Scientist: How does a binder hold on to helices where exposed leucines lie among arginines and aspartates? It has to cover greasy patches while accommodating both kinds of charge. Our target is a hemerythrin domain-containing protein from Burkholderiales, possibly just one domain of it.

Target sequence: MSATSSLPGLHSPAAGFDEPFEVLAACHDRVRRSLDLLQRLVAHVDQHGADAQARDAARDVARYFNVAAPAHHEDEERHVLPLLRASADAALQAAAQRMLSDHERIRASWQALEPALQALQRGEVSPALPQVAQDFVQAHDGHLELEDGLAFPGARAQQEGAADGEAQREAMGREMATRRGVKPQ

The starting minibinder, 63 residues long: MRLRAEMEDLTFEEFVEEFLAQYGLNPEDLDEDFERFLRTEEYFFGFPESFVERMRREYEESR

Computed backbone of the complex, before any changes:
């Protein structure tokens, strides 16, 4: 028995990913947390430069948005988007369009921000850092609220209303777990 | 970690879950990354020193 099987937050895929919409919602708390760290990092660099604290935080922000955030966007594009598009509700179809355009804007702004964070990790302050960080934060304006308030509830209701909704939920959870390398116990 | 005022109530296991989720790490790879995470949380978010020391101690005991 590995030490990982006793950790409360590391349930078997059946326990954790059997509620995939709850996994999605938890990811939004982490996105908000990492955006908050980014803003604090920029303020810190303005006053102290690229010191050890700045380099640590730059590494943490970059790891999150290079690793965890893309997996979260892929969950949404693979599983939430088709459910929204299958709805007859015009508001849900509009939410699908908004989600895709938001994700493109977020990805583009990350491409501008990421090199400035890499420079910080090397002890270098890019002159572009405040602007590209602000653009990246602003690219998220209203996005998480759209997903939490409309897209996720609407997609969940669409799935639950389908005749095979439980099977869809289970397949969704399995795919999300597999893509992250989470193995069954 | 939704409410900052309740951070002192988190168990070690709950806190490690948030760390692993933040980085997408396998628990067997907890090392300098966990210590860096604790330093960043303490410095930038103002985690209580007693909480940080408890998390650090429990991590060392879990190894």
């Amino acid at each position: 028995m590995s030490a990982t099987s006793s950790l409360p937050g590391l349930h078997s895929p059946a326990a954790g990913f059997d509620e995939p919409f709850e996994v999605l919602a938890a990811c939004h708390d982490r996105v908000r947390r990492s955006l908050d760290l980014l803003q604090r990092l920029v303020a810190h660099v303005d006053q102290h430069g690229a010191d050890a604290q700045a380099r640590d935080a730059a590494r943490d922000v970059a790891r999150y948005f290079n690793v965890a955030a893309p997996a979260h966007h892929e969950d949404e594009e693979r599983h939430v988007l088709p459910l929204l598009r299958a709805s007859a509700d015009a508001a849900l179809q509009a939410a699908a369009q908004r989600m895709l355009s938001d994700h493109e804007r977020i990805r583009a702004s990350w491409q501008a921000l990421e090199p400035a964070l890499q420079a910080l990790q090397r002890g270098e302050v890019s002159p572009a850092l405040p602007q590209v960080a602000q653009d990246f934060v602003q690219a998220h304006d209203g996005h998480l609220e759209l997903e939490d308030g409309l897209a996720f509830p609407g997609a969940r209701a669409q799935q639950e209303g389908a005749a095979d909704g439980e099977a869809q939920r289970e397949a969704m959870g399995r795919e999300m777990a597999t893509r992250r390398g989470v193995k069954p116990q | 970690m939704r409410l900052r005022a309740e951070m002192e109530d988190l168990t070690f296991e709950e806190f490690v879950e948030e760390f692993l989720a933040q980085y997408g790490l396998n628990p067997e790879d907890l090392d300098e990354d966990f210590e860096r995470f604790l330093r960043t949380e303490e410095y930038f978010f103002g985690f209580p020193e007693s909480f940080v020391e408890r998390m650090r101690r429990e991590y060392e005991e879990s190894r």

Colleague: Every structure and binding outcome here is a computed prediction, with nothing measured. Each variant is built on, and compared with, the best design so far, which I call the template.

Scientist: Pick the right word for the F44Y variant's binding: stronger or weaker?

Colleague: Far weaker, in the prediction. Binder F44, in helix 3, rests against target L37, R40, H44, Q53 and A57, with a backbone hydrogen bond to R40. With tyrosine, no reliable complex emerges. The added hydroxyl probably lacks room or a polar partner there.

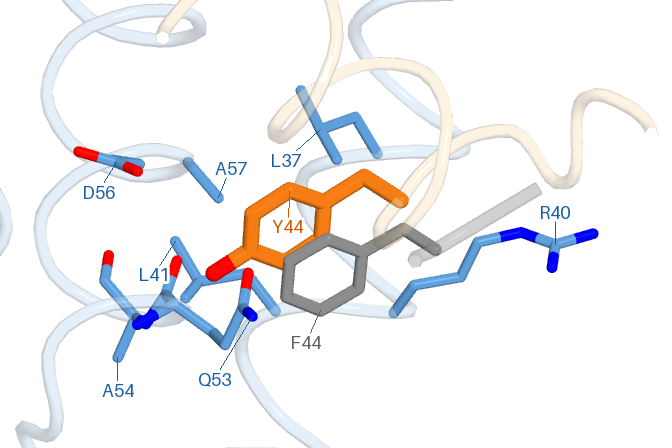
F44Y overlaid on the template's pose near target L37, R40, Q53 and A57, with the old side chain gray, the new one orange and target residues blue. Throughout, dashed lines are the polar contacts of just the one model drawn; the discussion ignores those that don't recur across predictions.

Scientist: What's the binding outcome of E18W?

Colleague: A large predicted reduction. Binder E18, in helix 2, forms a salt bridge with target R30, and the variant has no dependable placement. Tryptophan both removes the charge and adds bulk, so I can't separate those effects.

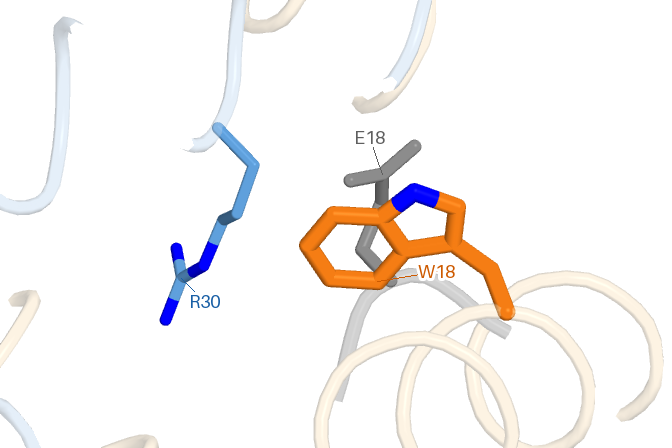
E18W beside target R30.

Scientist: Does T40R improve binding, or is it a liability?

Colleague: It's a predicted liability. Binder T40, in helix 3, touches target A57 and hydrogen-bonds to D60. Arginine could in principle pair with that aspartate, but the variant's position is uncertain. Perhaps a long, charged side chain fits this spot poorly.

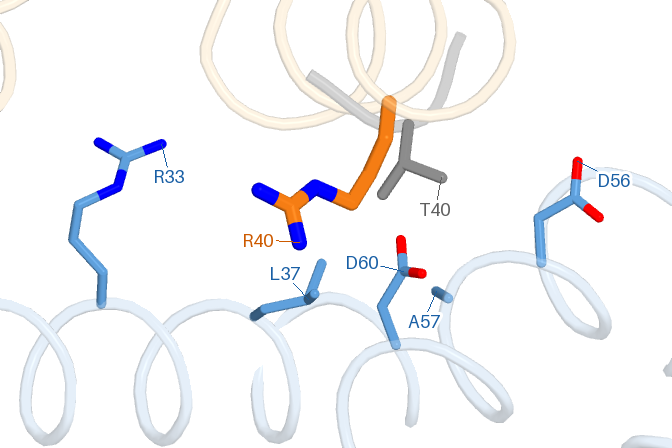
T40R among target R33, L37, D56, A57 and D60.

Scientist: Should I expect Y23F to leave binding intact, or change it?

Colleague: Expect it to stay about intact. Binder Y23, in helix 2, lies against target D60 and R63, whereas phenylalanine meets R30 as the binder shifts. Binder R2 loses its salt bridge to target D29, but binder R4 escapes the like charge of target R33. These effects may cancel, and the starting design remains the template.

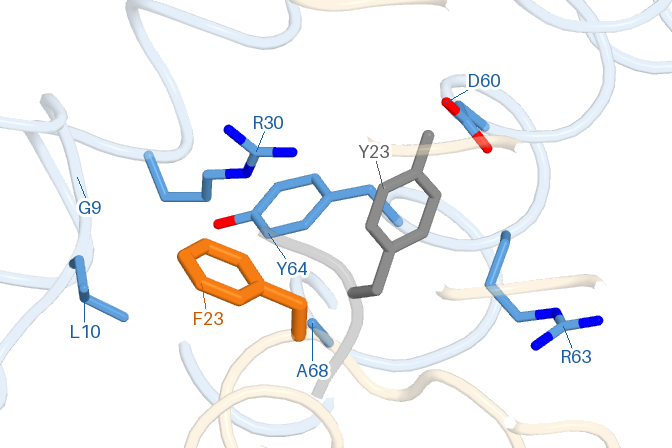
Y23F with target R30, D60, R63 and Y64.

Scientist: Assess whether T40I damages binding to the target.

Colleague: It doesn't; predicted binding improves greatly. Isoleucine gives up threonine's hydrogen bond and nestles against target L37, D56 and D60. A compact hydrophobic side chain plausibly suits that leucine better than threonine or arginine does.

The binder also shifts. Its A21 gains a backbone hydrogen bond to target R30, its N26 bonds to the backbone of target G181, and its D31 pairs with target R63. Salt bridges from binder R2 to target D29 and binder R36 to target D60 disappear. T40I is carried into the template.

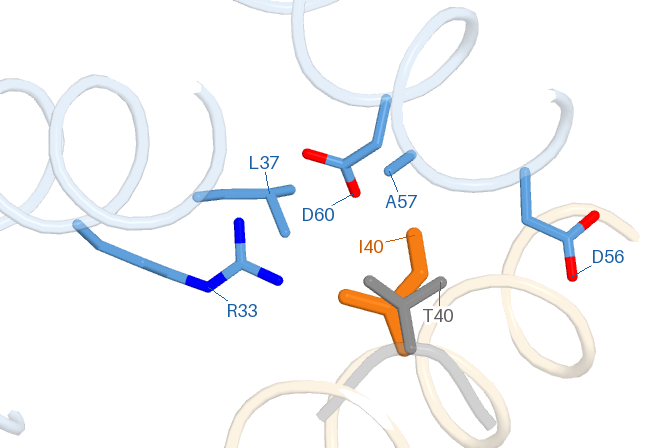
T40I among target R33, L37, D56, A57 and D60.

Scientist: Would E17R tighten or loosen the grip on the target?

Colleague: Loosen it sharply, as modelled. Binder E17, in helix 2, has no consistent target contact, yet the variant finds no convincing pose. Contacts don't explain this, though reversing a charge near an arginine-rich surface could be unfavorable.

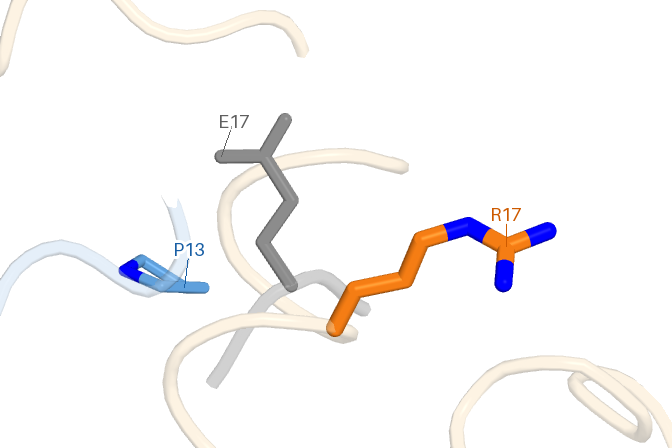
E17R overlaid on the template's pose, with target P13.

Scientist: Is the N26T variant's binding stronger or weaker?

Colleague: Much weaker, by prediction. Binder N26, in the loop after helix 2, hydrogen-bonds to the backbone of target G181 and touches V182. Threonine holds neither contact, perhaps because its short, branched side chain can't reach as the amide does.

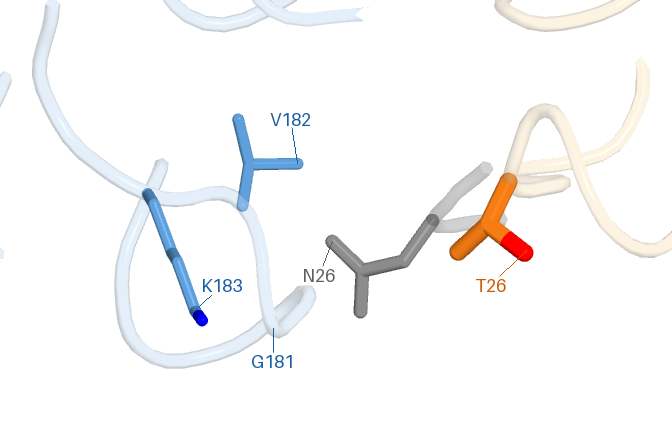
N26T near target G181, V182 and K183.

Scientist: What does E18G do to binding?

Colleague: No meaningful shift is predicted. In this template, binder E18 leans on target L10, while glycine only grazes target G9. The binder moves, bringing its I40 against target A57 and its F47 against target L7, which may compensate. The template keeps glutamate.

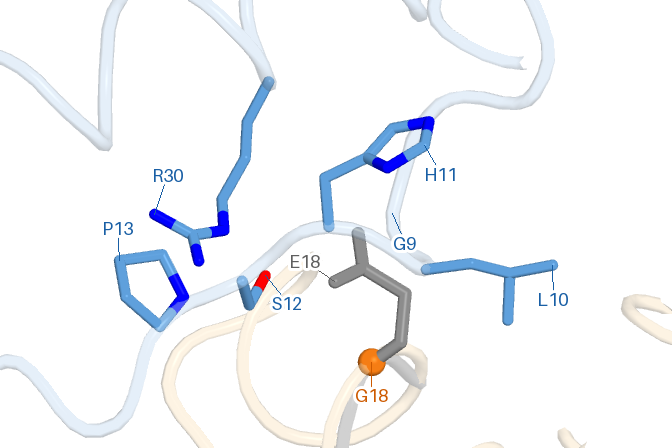
E18G with target G9, L10, P13 and R30.

Scientist: Is E18Q an improvement or a liability?

Colleague: A serious predicted liability. Glutamate's contact with target L10 gives way to a complex with no trustworthy arrangement. Lost charge alone can't be the reason, since glycine is tolerated. Larger neutral side chains, glutamine and tryptophan alike, may fit poorly, but the contacts don't settle it.

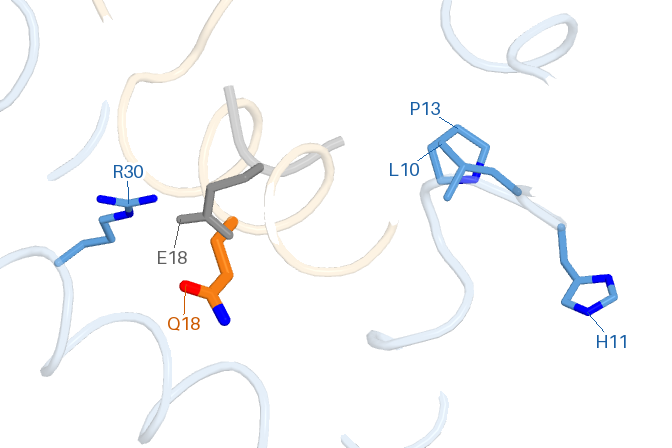
E18Q with target L10, H11, P13 and R30.

Scientist: Will E41V leave binding intact, or change it?

Colleague: Change it, much for the worse, the prediction says. Binder E41, in helix 3, makes a salt bridge with target R33. Valine can't balance that arginine's charge, which may be why the variant has no well-defined position.

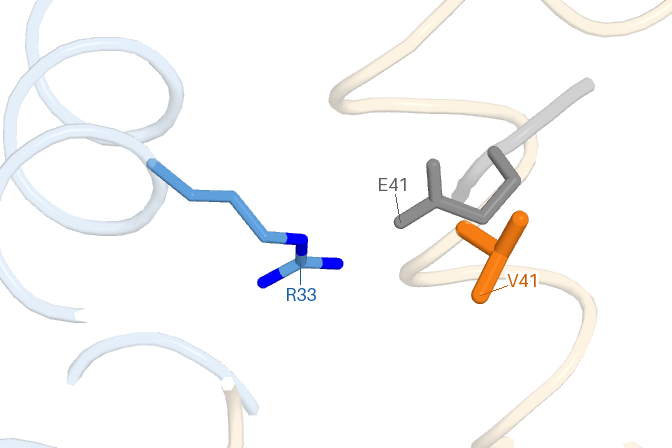
E41V overlaid on the template's pose, beside target R33.

Scientist: Does D33A damage binding?

Colleague: It does; computed binding suffers badly. Binder D33, in helix 3, lies against target R63 and forms a salt bridge with it. With alanine, the binder can't be placed reliably, suggesting that this acid–arginine pair helps anchor it.

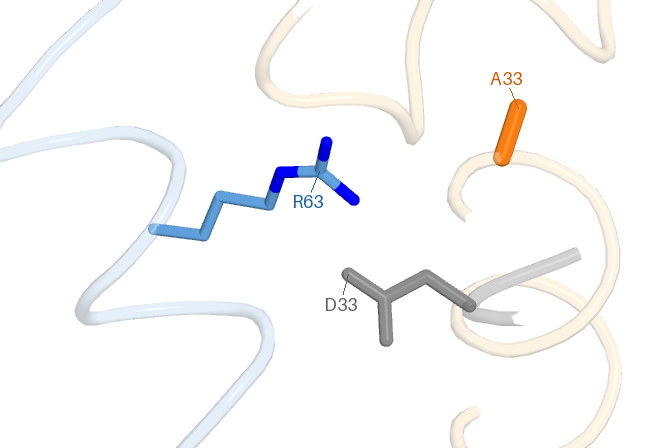
D33A overlaid on the template's pose, beside target R63.

Scientist: Would M55F tighten or loosen the grip?

Colleague: Loosen it greatly, in the prediction. Binder M55, in helix 4, makes no lasting target contact, so contacts don't explain why the variant lacks a credible pose. A rigid ring might disturb the binder's own packing.

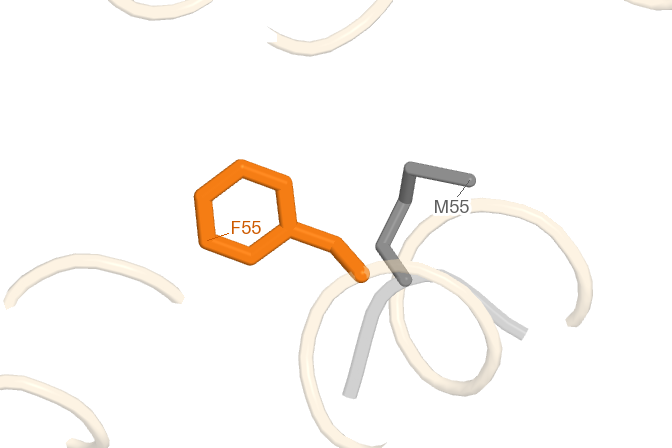
M55F overlaid on the template's pose, with no target residue close enough to draw.

Scientist: Which word fits binding with A21R: stronger or weaker?

Colleague: Weaker, by a wide predicted margin. Binder A21, in helix 2, has a backbone hydrogen bond to target R30, while arginine keeps no regular contact. The binder shifts, losing hydrogen bonds from its Q22 to target S34 and its N26 to target G181, plus its Y23 contact with target R63. Bulk or repulsion from R30 could be responsible.

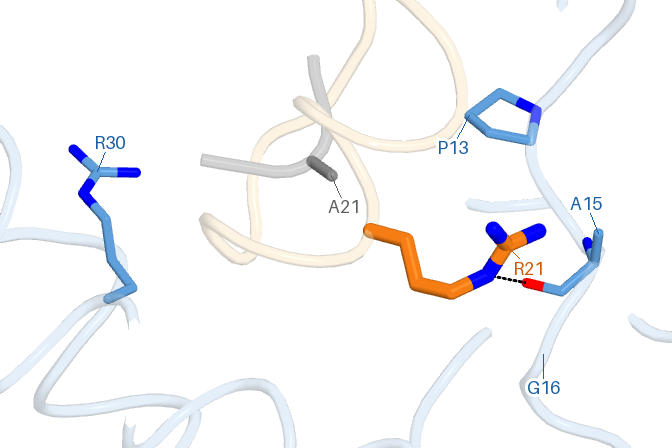
A21R near target P13, A15, G16 and R30.

Scientist: What's the binding outcome of D29N?

Colleague: A predicted improvement. Neither aspartate nor asparagine at this binder loop position steadily touches the target, so the effect seems indirect. As the pose adjusts, binder E18 forms a salt bridge with target R30, binder L20 meets target L10, and binder A21 swaps its hydrogen bond to R30 for packing. Binder Q22 leaves R30, and binder N26 loses its bond to target G181. Removing a charge may let the loop settle differently. D29N joins T40I in the template.

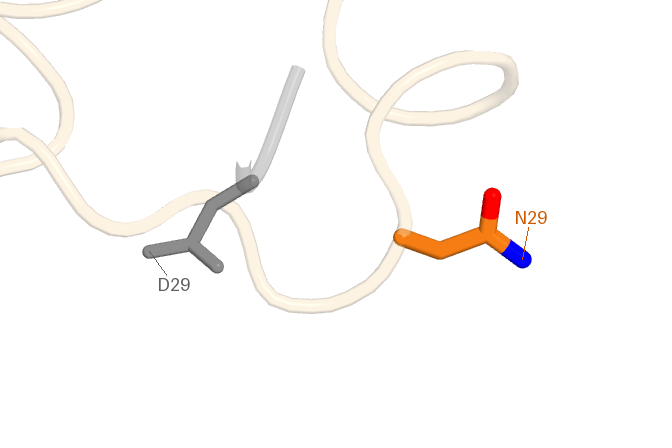
D29N, with the earlier binder overlaid on the new pose and no target residue close enough to draw.

Scientist: Does L30A improve binding, or is it a liability?

Colleague: It's a liability, as computed. Binder L30, at the start of helix 3, touches target L7, and alanine loses that hydrophobic contact. Binder L25 also leaves target R180, binder N26 loses a backbone hydrogen bond to target R63, and binder E28 loses a salt bridge to target R59. The leucine may help position the neighboring loop.

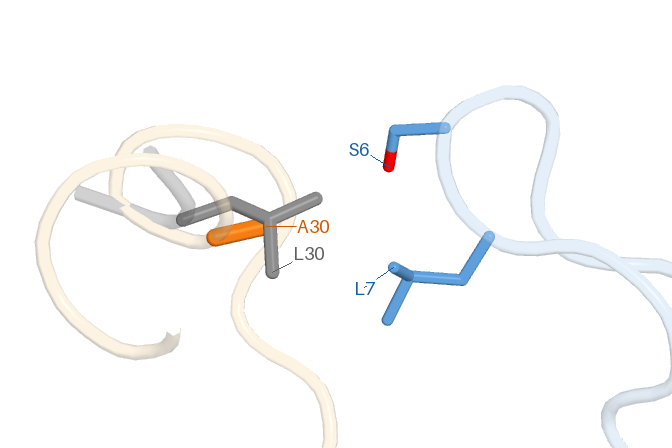
L30A beside target S6 and L7.

Scientist: Should I expect A21D to leave binding intact, or change it?

Colleague: Expect a change for the worse. Like alanine, aspartate sits against target R30, and it adds a salt bridge. Binder E28 and L30 also gain contacts with target R63 and A3, respectively. Those gains don't explain the decline. Since arginine also fares poorly, this position may prefer a small, uncharged residue.

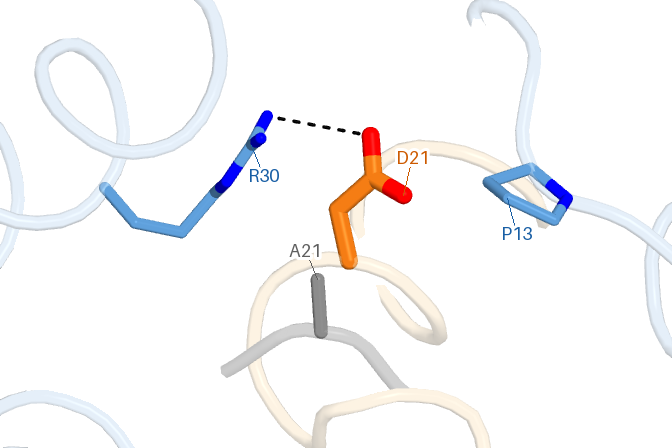
A21D near target P13 and R30.

Scientist: Which design comes out best overall?

Colleague: T40I+D29N, which has a confidently modelled interface and is predicted to bind far better than the start.

Its sequence: MRLRAEMEDLTFEEFVEEFLAQYGLNPENLDEDFERFLRIEEYFFGFPESFVERMRREYEESR

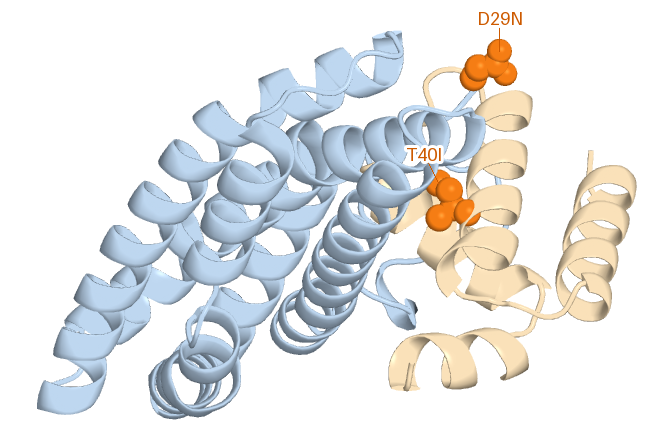
The final complex, with the target pale blue, the binder pale orange and the T40I+D29N side chains as orange spheres.

Scientist: So what does this target want from a binder?

Colleague: The predictions favor a hydrophobic center on helix 3, with binder I40, F44 and F45 around target L37. They favor acids facing the surrounding arginines, especially binder E41 opposite target R33, and keeping binder D33. Binder Q22 and Y23 hydrogen-bond to target D60, while binder L20 and L30 cover target L10 and L7. Alanine is preferred at binder position 21, and asparagine at 26 and 29.

On the binder, they argue against tyrosine at 44, arginine at 17 or 40, either charge at 21, and tryptophan or glutamine at 18. Even phenylalanine at 55, away from the interface, is disfavored. An extra salt bridge doesn't guarantee better predicted binding, so judge each change by how the whole interface responds.